# A nanobody against a Sphingomonas DUF6894 protein

The surface this nanobody covers combines the face of a helix, neighbouring strands and an exposed loop, with aromatic and aliphatic side chains set among acidic ones. It belongs to a DUF6894 domain-containing protein from Sphingomonas, of which the sequence here may be a single domain. All structures and outcomes below are computed predictions, and none has been measured.

Target sequence: MPRWYFHLYQAGDLLLDPEGVEIADLAEVRTRAVAWARDIIAADARNGALYLDTRLCVADDRGATVLDIAFADAIAVVPGRDTVA

Starting nanobody: QVQLQESGGGLVQAGGSLRLSCAASGNRFYLAVYGWYRQAPGKERELVASIAYTGRANYADSVKGRFTISRDNAKNTVYLQMNSLKPEDTAVYYCAAVGYPGLLRGDLDESKYQYWGQGTQVTVSS

Predicted complex (target, then binder):
Amino acid sequence: MPRWYFHLYQAGDLLLDPEGVEIADLAEVRTRAVAWARDIIAADARNGALYLDTRLCVADDRGATVLDIAFADAIAVVPGRDTVA
Amino acid sequence: QVQLQESGGGLVQAGGSLRLSCAASGNRFYLAVYGWYRQAPGKERELVASIAYTGRANYADSVKGRFTISRDNAKNTVYLQMNSLKPEDTAVYYCAAVGYPGLLRGDLDESKYQYWGQGTQVTVSS
């Protein structure tokens, strides 16, 4: 079964996924990548910040990037109405 | 980069309790996986407990029901509460971390842990 590595980029810093995950096909890889990005965004928000310049880059076992998901594209930010004076 | 510093070790009578602390530094502390490992003289280092960013904990069978791992994200600190201590718990205890575990959740093997503290001695006398 293919192994995929879910690396995180933020402000030019690379955080490598040290183990990777076996997933049968790329469609499932994309579904899990979006879910994981949203999990990280939720954890960031719980700790008081959004880092939407973060990217989740998925690589195959040869190091080739197959998906590149910006956090800003993983969620929708809906601005508040009449919140600015 | 994550830096780890253990404290709280010492000498305690069998049946007693100790609480180990691991102060961690680094960005996004709350995403890391933390583990406590121990090494007794003449033995291989072994996992005691681990905790993922979700709060999910895993324990070695030899400590289940006696030890509790926890984390306090406000203080960037991981704890190991050790109750009902036995002489065989005598070891150097190490705090270890994976700063970004990807999709993995606290059951990583020892070789995946990227950062290690210097260790703190726990001695349990009979």

Residues are numbered sequentially along each chain, with no antibody numbering scheme. At the start, the binder's CDR1 lies along the target's helix, where its R28 forms a salt bridge with D44 and its Y30 and L31 rest against the helical face. In CDR2, binder Y53 meets target W36. CDR3 covers the strands and the loop around target E19. Each variant is made from the current lead, the best design so far, and compared with it.

## L104G

With L104G, the binder is predicted to outperform the starting design. The CDR3 leucine rests against target E19, whereas glycine only grazes E19, G20 and V21. The gains appear nearby: the backbones of binder R105 and G106 now hydrogen-bond to E19, and binder L108 reaches target P18. Glycine probably gives CDR3 the room or flexibility to settle against this loop. The variant becomes the current lead.

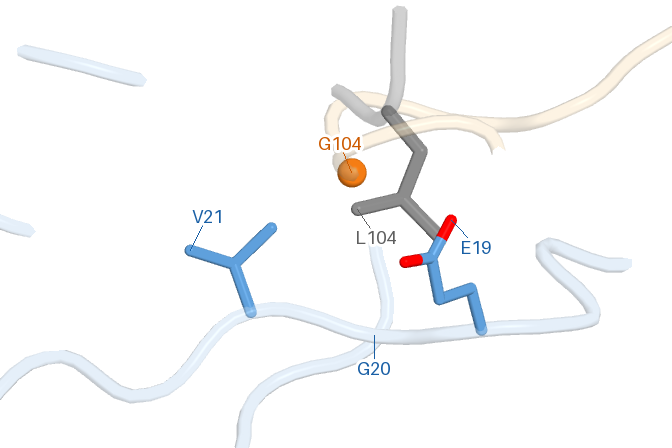
L104G beside target E19, G20 and V21, with the old side chain in gray, the new residue in orange and the target's residues in blue. Here and below, any dashes link polar atoms that lie close in one sampled model; only those that persist from model to model count as bonds in the text.

## N27Y and P101V

Together, N27Y and P101V look like a gain for predicted binding. In CDR1, asparagine only brushes target Q10 and Y51, while tyrosine lies against Y51 and hydrogen-bonds to Q10, a bond that binder R28 gives up. In CDR3, valine turns proline's glancing approach into packing against target P18 and E19.

The backbones of binder G102 and D107 also gain hydrogen bonds, to target D17 and E19 respectively, and binder Y53 reaches target A43. Both mutations plausibly improve the fit, but neither is tested alone. Both are carried forward.

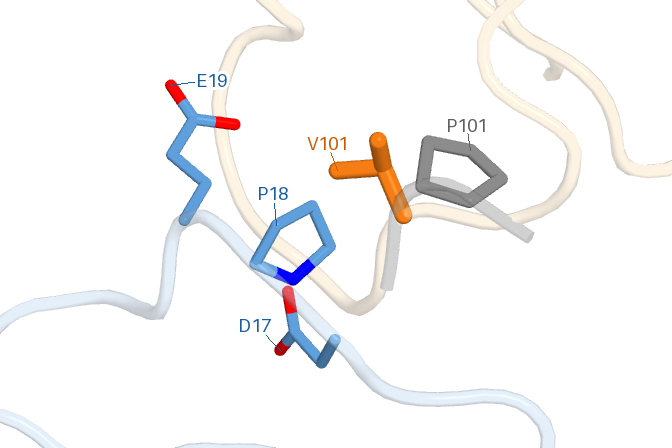
P101V with target D17, P18 and E19.

## L103S

For L103S, the computed call is weaker binding than the current lead. This CDR3 leucine sits among target F6, V21, R32 and W36. Serine keeps touching F6 and W36 and hydrogen-bonds to R32, but loses V21, and binder Y100 stops packing against W36. The polar bonding apparently cannot repay the loss of hydrocarbon bulk in a largely nonpolar site. Leucine stays.

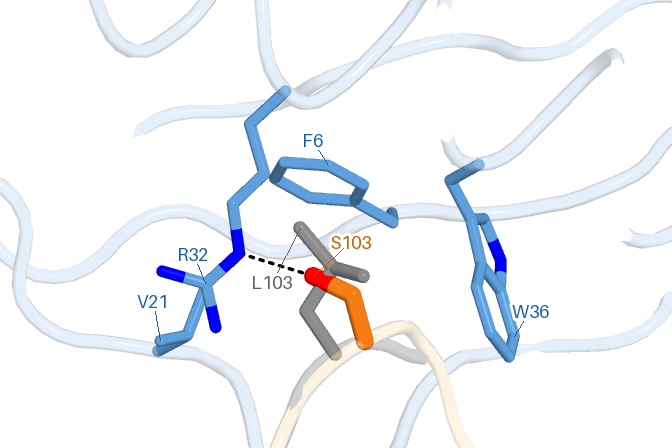
L103S among target F6, V21, R32 and W36.

## Y30L

Should Y30L be adopted, the target is expected to be held far more weakly. The CDR1 tyrosine spans target A43, D44 and N47 and hydrogen-bonds to D44. Leucine, shorter and without a polar group, retains only A43. The hydrogen bond to target Q10 passes from binder Y27 back to R28, and binder V101 loses target E19. This partly polar stretch of helix seems to need tyrosine's reach and hydroxyl, so the lead keeps Y30.

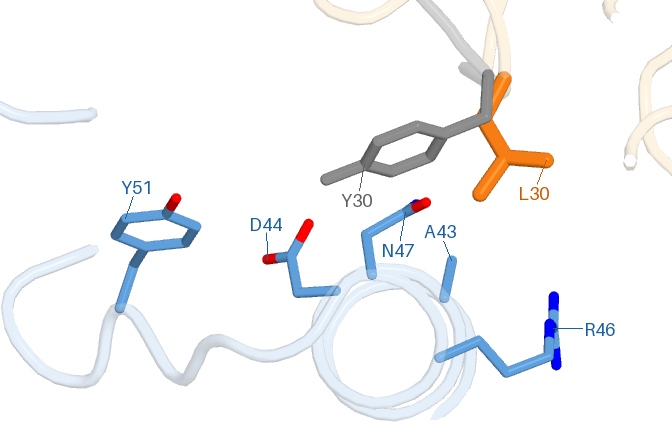
Y30L with target A43, D44, R46, N47 and Y51.

## R56S and K112R

After R56S and K112R, the predicted affinity is about the same. Position 56 in CDR2 makes no lasting contact with the target as either arginine or serine. At position 112 in CDR3, arginine leans on target P18 just as lysine does, as might be expected of another long, positively charged side chain. Neither mutation is carried forward.

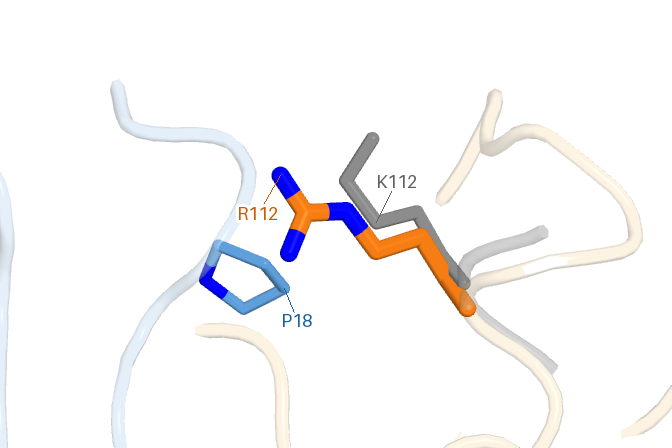
K112R next to target P18.

## G106S

In the computational screen, G106S is predicted to weaken binding. The backbone of this CDR3 glycine hydrogen-bonds to target E19, while serine has no persistent contact. Binder V101 loses target P18 and E19, and binder Y27 trades target Y51 for D13. Binder R105 gains a hydrogen bond to the backbone of target G20, but also comes near the like charge of target R3. Even a small side chain seems to reshape this part of CDR3, and glycine is retained.

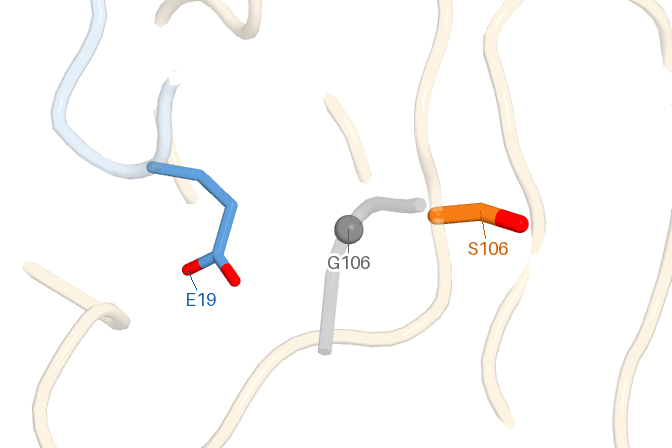
G106S next to target E19.

## Y53F, V98I and D107N

Assessed together, Y53F, V98I and D107N are predicted to outperform the current lead. In CDR2, tyrosine contacts target W36 and A43 and hydrogen-bonds to the backbone of D39. Phenylalanine gives up that bond but lies more broadly across W36, D39, I40 and A43. Binder T54 now packs against W36, while binder Y100 ceases to.

In CDR3, position 98 only skims target P18 with either side chain. N107 keeps the backbone hydrogen bond to target E19 and removes a negative charge beside it. Better ring packing and less repulsion are both plausible explanations, and no variant separates them. All three mutations join the lead.

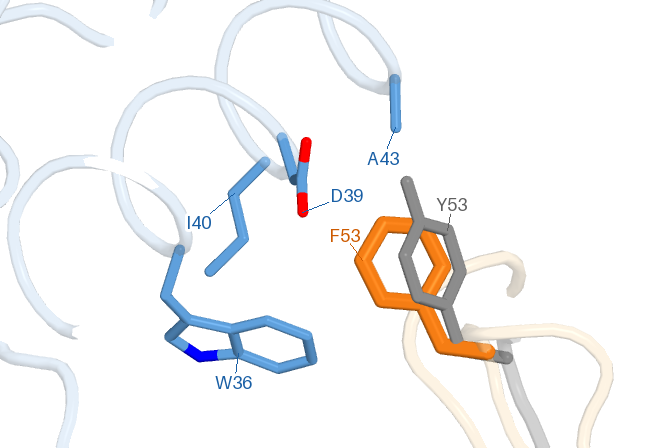
Y53F with target W36, D39, I40 and A43.

## R28P and G104A

The pair R28P and G104A reads as a large loss for predicted binding, and the model cannot place the binder reliably. In the lead, CDR1's R28 forms the salt bridge with target D44, rests on Y51 and hydrogen-bonds to the target's T54. Proline has neither the charge nor the reach for this, and it constrains the backbone. Alanine adds a methyl group where CDR3 passes target E19, G20 and V21. Either could be responsible, and neither is kept.

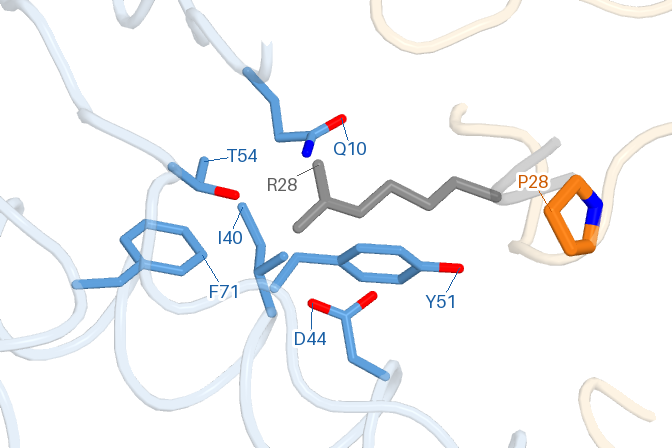
R28P overlaid on the lead's pose, with target Q10, I40, D44, Y51, T54 and F71.

## Y100S

The call on Y100S is far weaker predicted binding. This CDR3 tyrosine nestles against target L8, L15, L16 and D17, and hydrogen-bonds to W36 and the backbone of F6. With serine, the binder sits differently and position 100 only brushes target D13, L14 and L15. Binder F53 loses target W36, and binder V101 loses P18 and E19. The tyrosine appears to anchor the whole arrangement, and a hydroxyl without the ring is no substitute. The lead is unchanged.

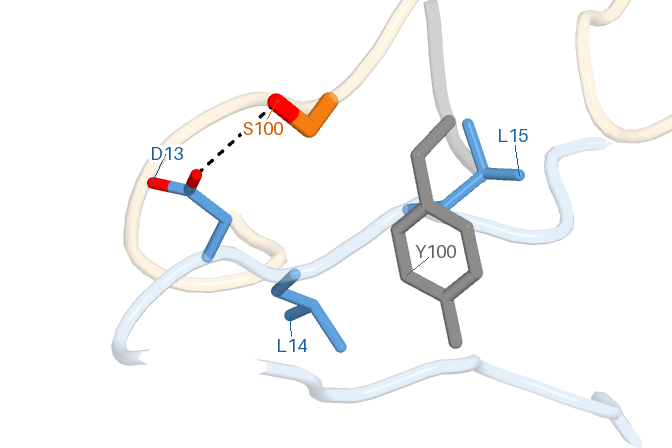
Y100S with target D13, L14 and L15, the earlier binder overlaid on the variant's pose.

## Y100H, G104T and N107Y

If Y100H, G104T and N107Y are adopted together, the predicted hold on the target is far weaker. No trustworthy bound arrangement emerges, so the new contacts are unknown. Histidine is shorter than tyrosine and may not reach target F6 and W36. Threonine puts a branched side chain beside target E19, G20 and V21, and tyrosine adds bulk at 107, whose backbone bonds to E19 in the lead. The loss cannot be assigned to any one of these CDR3 mutations, and all are dropped.

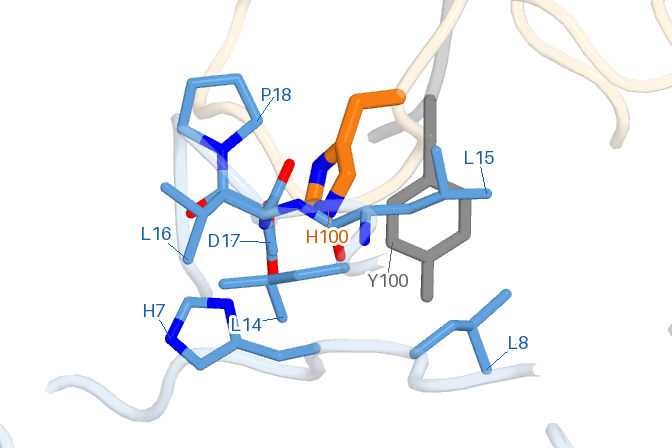
Y100H overlaid on the lead's pose, with target H7, L8 and L14 through P18.

## Y30N, G102K and L103V

After Y30N, G102K and L103V, the computed affinity is far lower, and the binder's placement is uncertain. Asparagine lacks the ring that spans target A43, D44 and N47. Lysine adds a long side chain where the glycine backbone hydrogen-bonds to target D17, and valine offers less reach than leucine among target F6, V21, R32 and W36. Each mutation disturbs an existing contact point, but their separate costs are unknown. None is adopted.

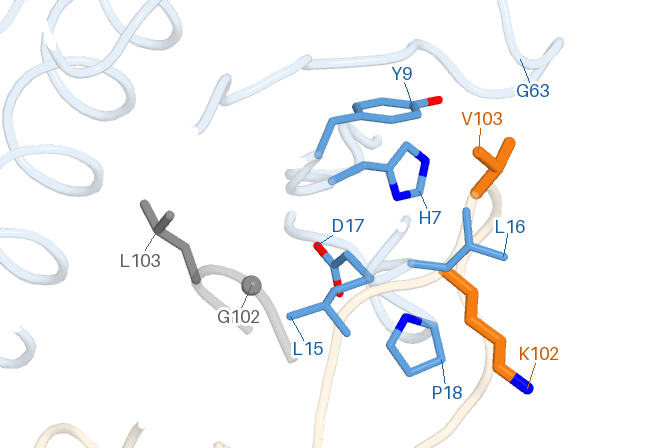
L103V and G102K overlaid on the lead's pose, with target H7, Y9, L15 through P18 and G63.

## L103K

The screen predicts that L103K greatly weakens binding, and it yields no dependable model of the complex. Lysine would bring a positive charge into leucine's place among target F6, V21 and W36, next to the positive R32. Burying that charge is probably costly. Together with the serine variant, this suggests that the site prefers a nonpolar occupant, and L103 remains.

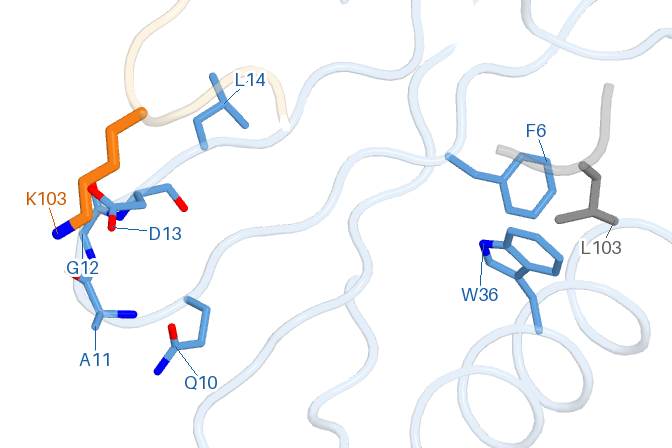
L103K overlaid on the lead's pose, with target F6, Q10 through L14 and W36.

## Y100W

The Y100W binder is predicted to fall far short of the current lead. Tryptophan keeps the hydrogen bond to the backbone of target F6, still touches L8, L15 and D17, and adds packing against W36 and I40. However, it loses L16 and the hydrogen bond to W36. Binder F53 loses target D39, binder V101 loses E19, and binder G102 no longer bonds to D17. The larger ring seems to fit at its neighbours' expense. Since serine also fares badly, the site appears matched to tyrosine's size and shape, and Y100 stays.

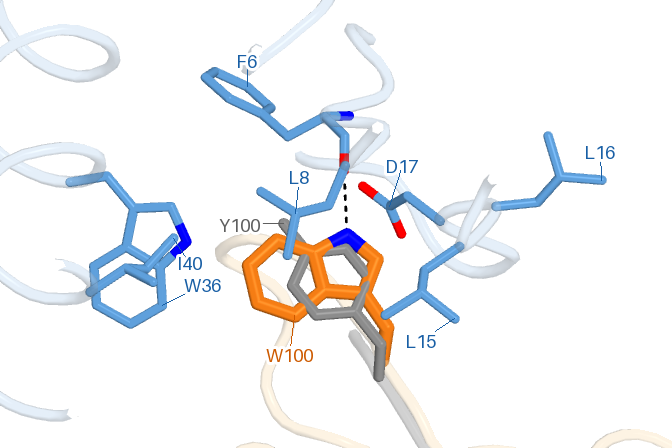
Y100W among target F6, L8, L15, L16, D17, W36 and I40.

## G104N

G104N comes out as a large loss for predicted binding. Asparagine rests against target E19, much as the original leucine does, and binder Y100 regains its packing against target W36. Meanwhile, binder T54 loses W36, binder V101 loses E19, and binder G102 loses its backbone hydrogen bond to target D17. A side chain at 104 probably displaces the surrounding CDR3 residues, which would outweigh its own contact. The lead keeps glycine.

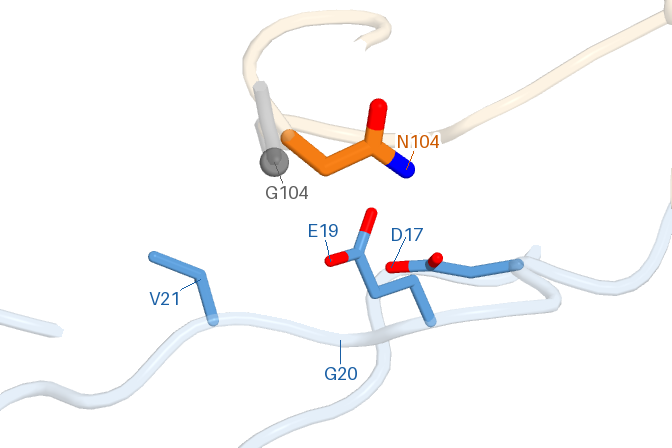
G104N with target D17, E19, G20 and V21.

## G104R

For G104R, the predicted result is much weaker binding, with no reliable position found for the binder. Arginine might seem a natural partner for the acidic target E19, yet it is far bulkier than the glycine that skims this loop. Leucine, asparagine and arginine all fare worse than glycine despite their different chemistry, which points to a need for space or backbone freedom. The mutation is discarded.

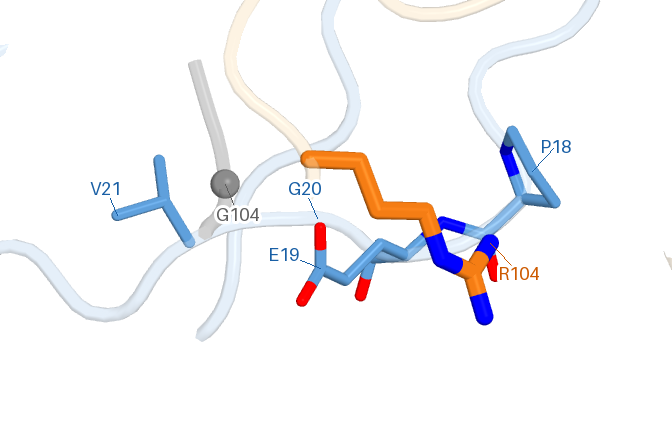
G104R overlaid on the lead's pose, with target P18, E19, G20 and V21.

## Y30H and V101G

Should Y30H and V101G be adopted, the target is expected to be held far more weakly, and the modelled complex is too uncertain to give new contacts. Histidine keeps a ring in CDR1 but may not reproduce tyrosine's hydrogen bond to target D44. Glycine removes the CDR3 side chain that covers target P18 and E19. Either change could account for the result, and neither is carried forward.

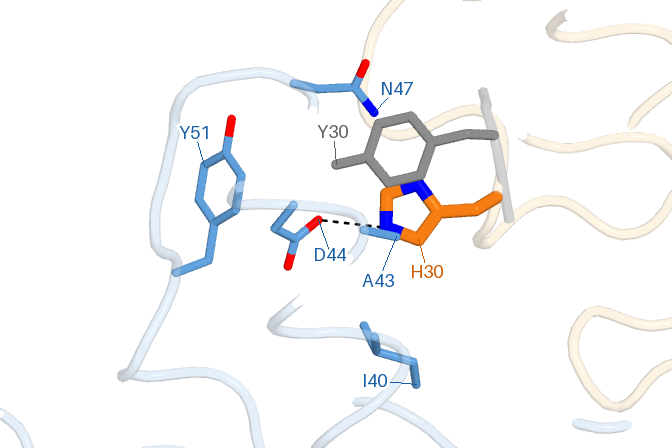
Y30H with target I40, A43, D44, N47 and Y51.

## The resulting design

The best design overall carries N27Y, Y53F, V98I, P101V, L104G and D107N. It is predicted to bind far better than the starting nanobody, and its interface is modelled with confidence.

Final nanobody: QVQLQESGGGLVQAGGSLRLSCAASGYRFYLAVYGWYRQAPGKERELVASIAFTGRANYADSVKGRFTISRDNAKNTVYLQMNSLKPEDTAVYYCAAIGYVGLGRGNLDESKYQYWGQGTQVTVSS

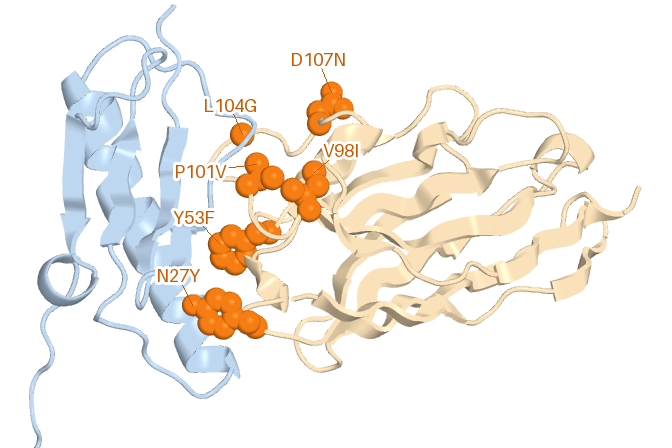
The whole final complex, with the target in pale blue, the binder in pale orange and the side chains that differ from the start as orange spheres.

## What this target wants from a binder

The predictions favor tyrosine at binder position 100, lying against target L8 and L15 through D17 while hydrogen-bonding to F6 and W36. They also favor a nonpolar leucine at 103, among target F6, V21, R32 and W36.

Along the helix, they favor tyrosine at binder position 30 for its reach and its bond to target D44. The best design also retains R28 for the salt bridge and L31 against target I40. Its F53 on the helix, Y27 beside target Q10 and Y51, and V101 over target P18 and E19 all arrive in combinations, so their individual value is less certain.

At the target's acidic loop, the predictions favor close contact by the binder's backbone, with G102 bonding to D17 and positions 105 through 107 bonding to E19. Glycine at 104 and 106 appears to make this possible. The changes to avoid are side chains at those two positions, polar or charged residues at 103, a smaller or larger residue at 100, and loss of the tyrosine at 30.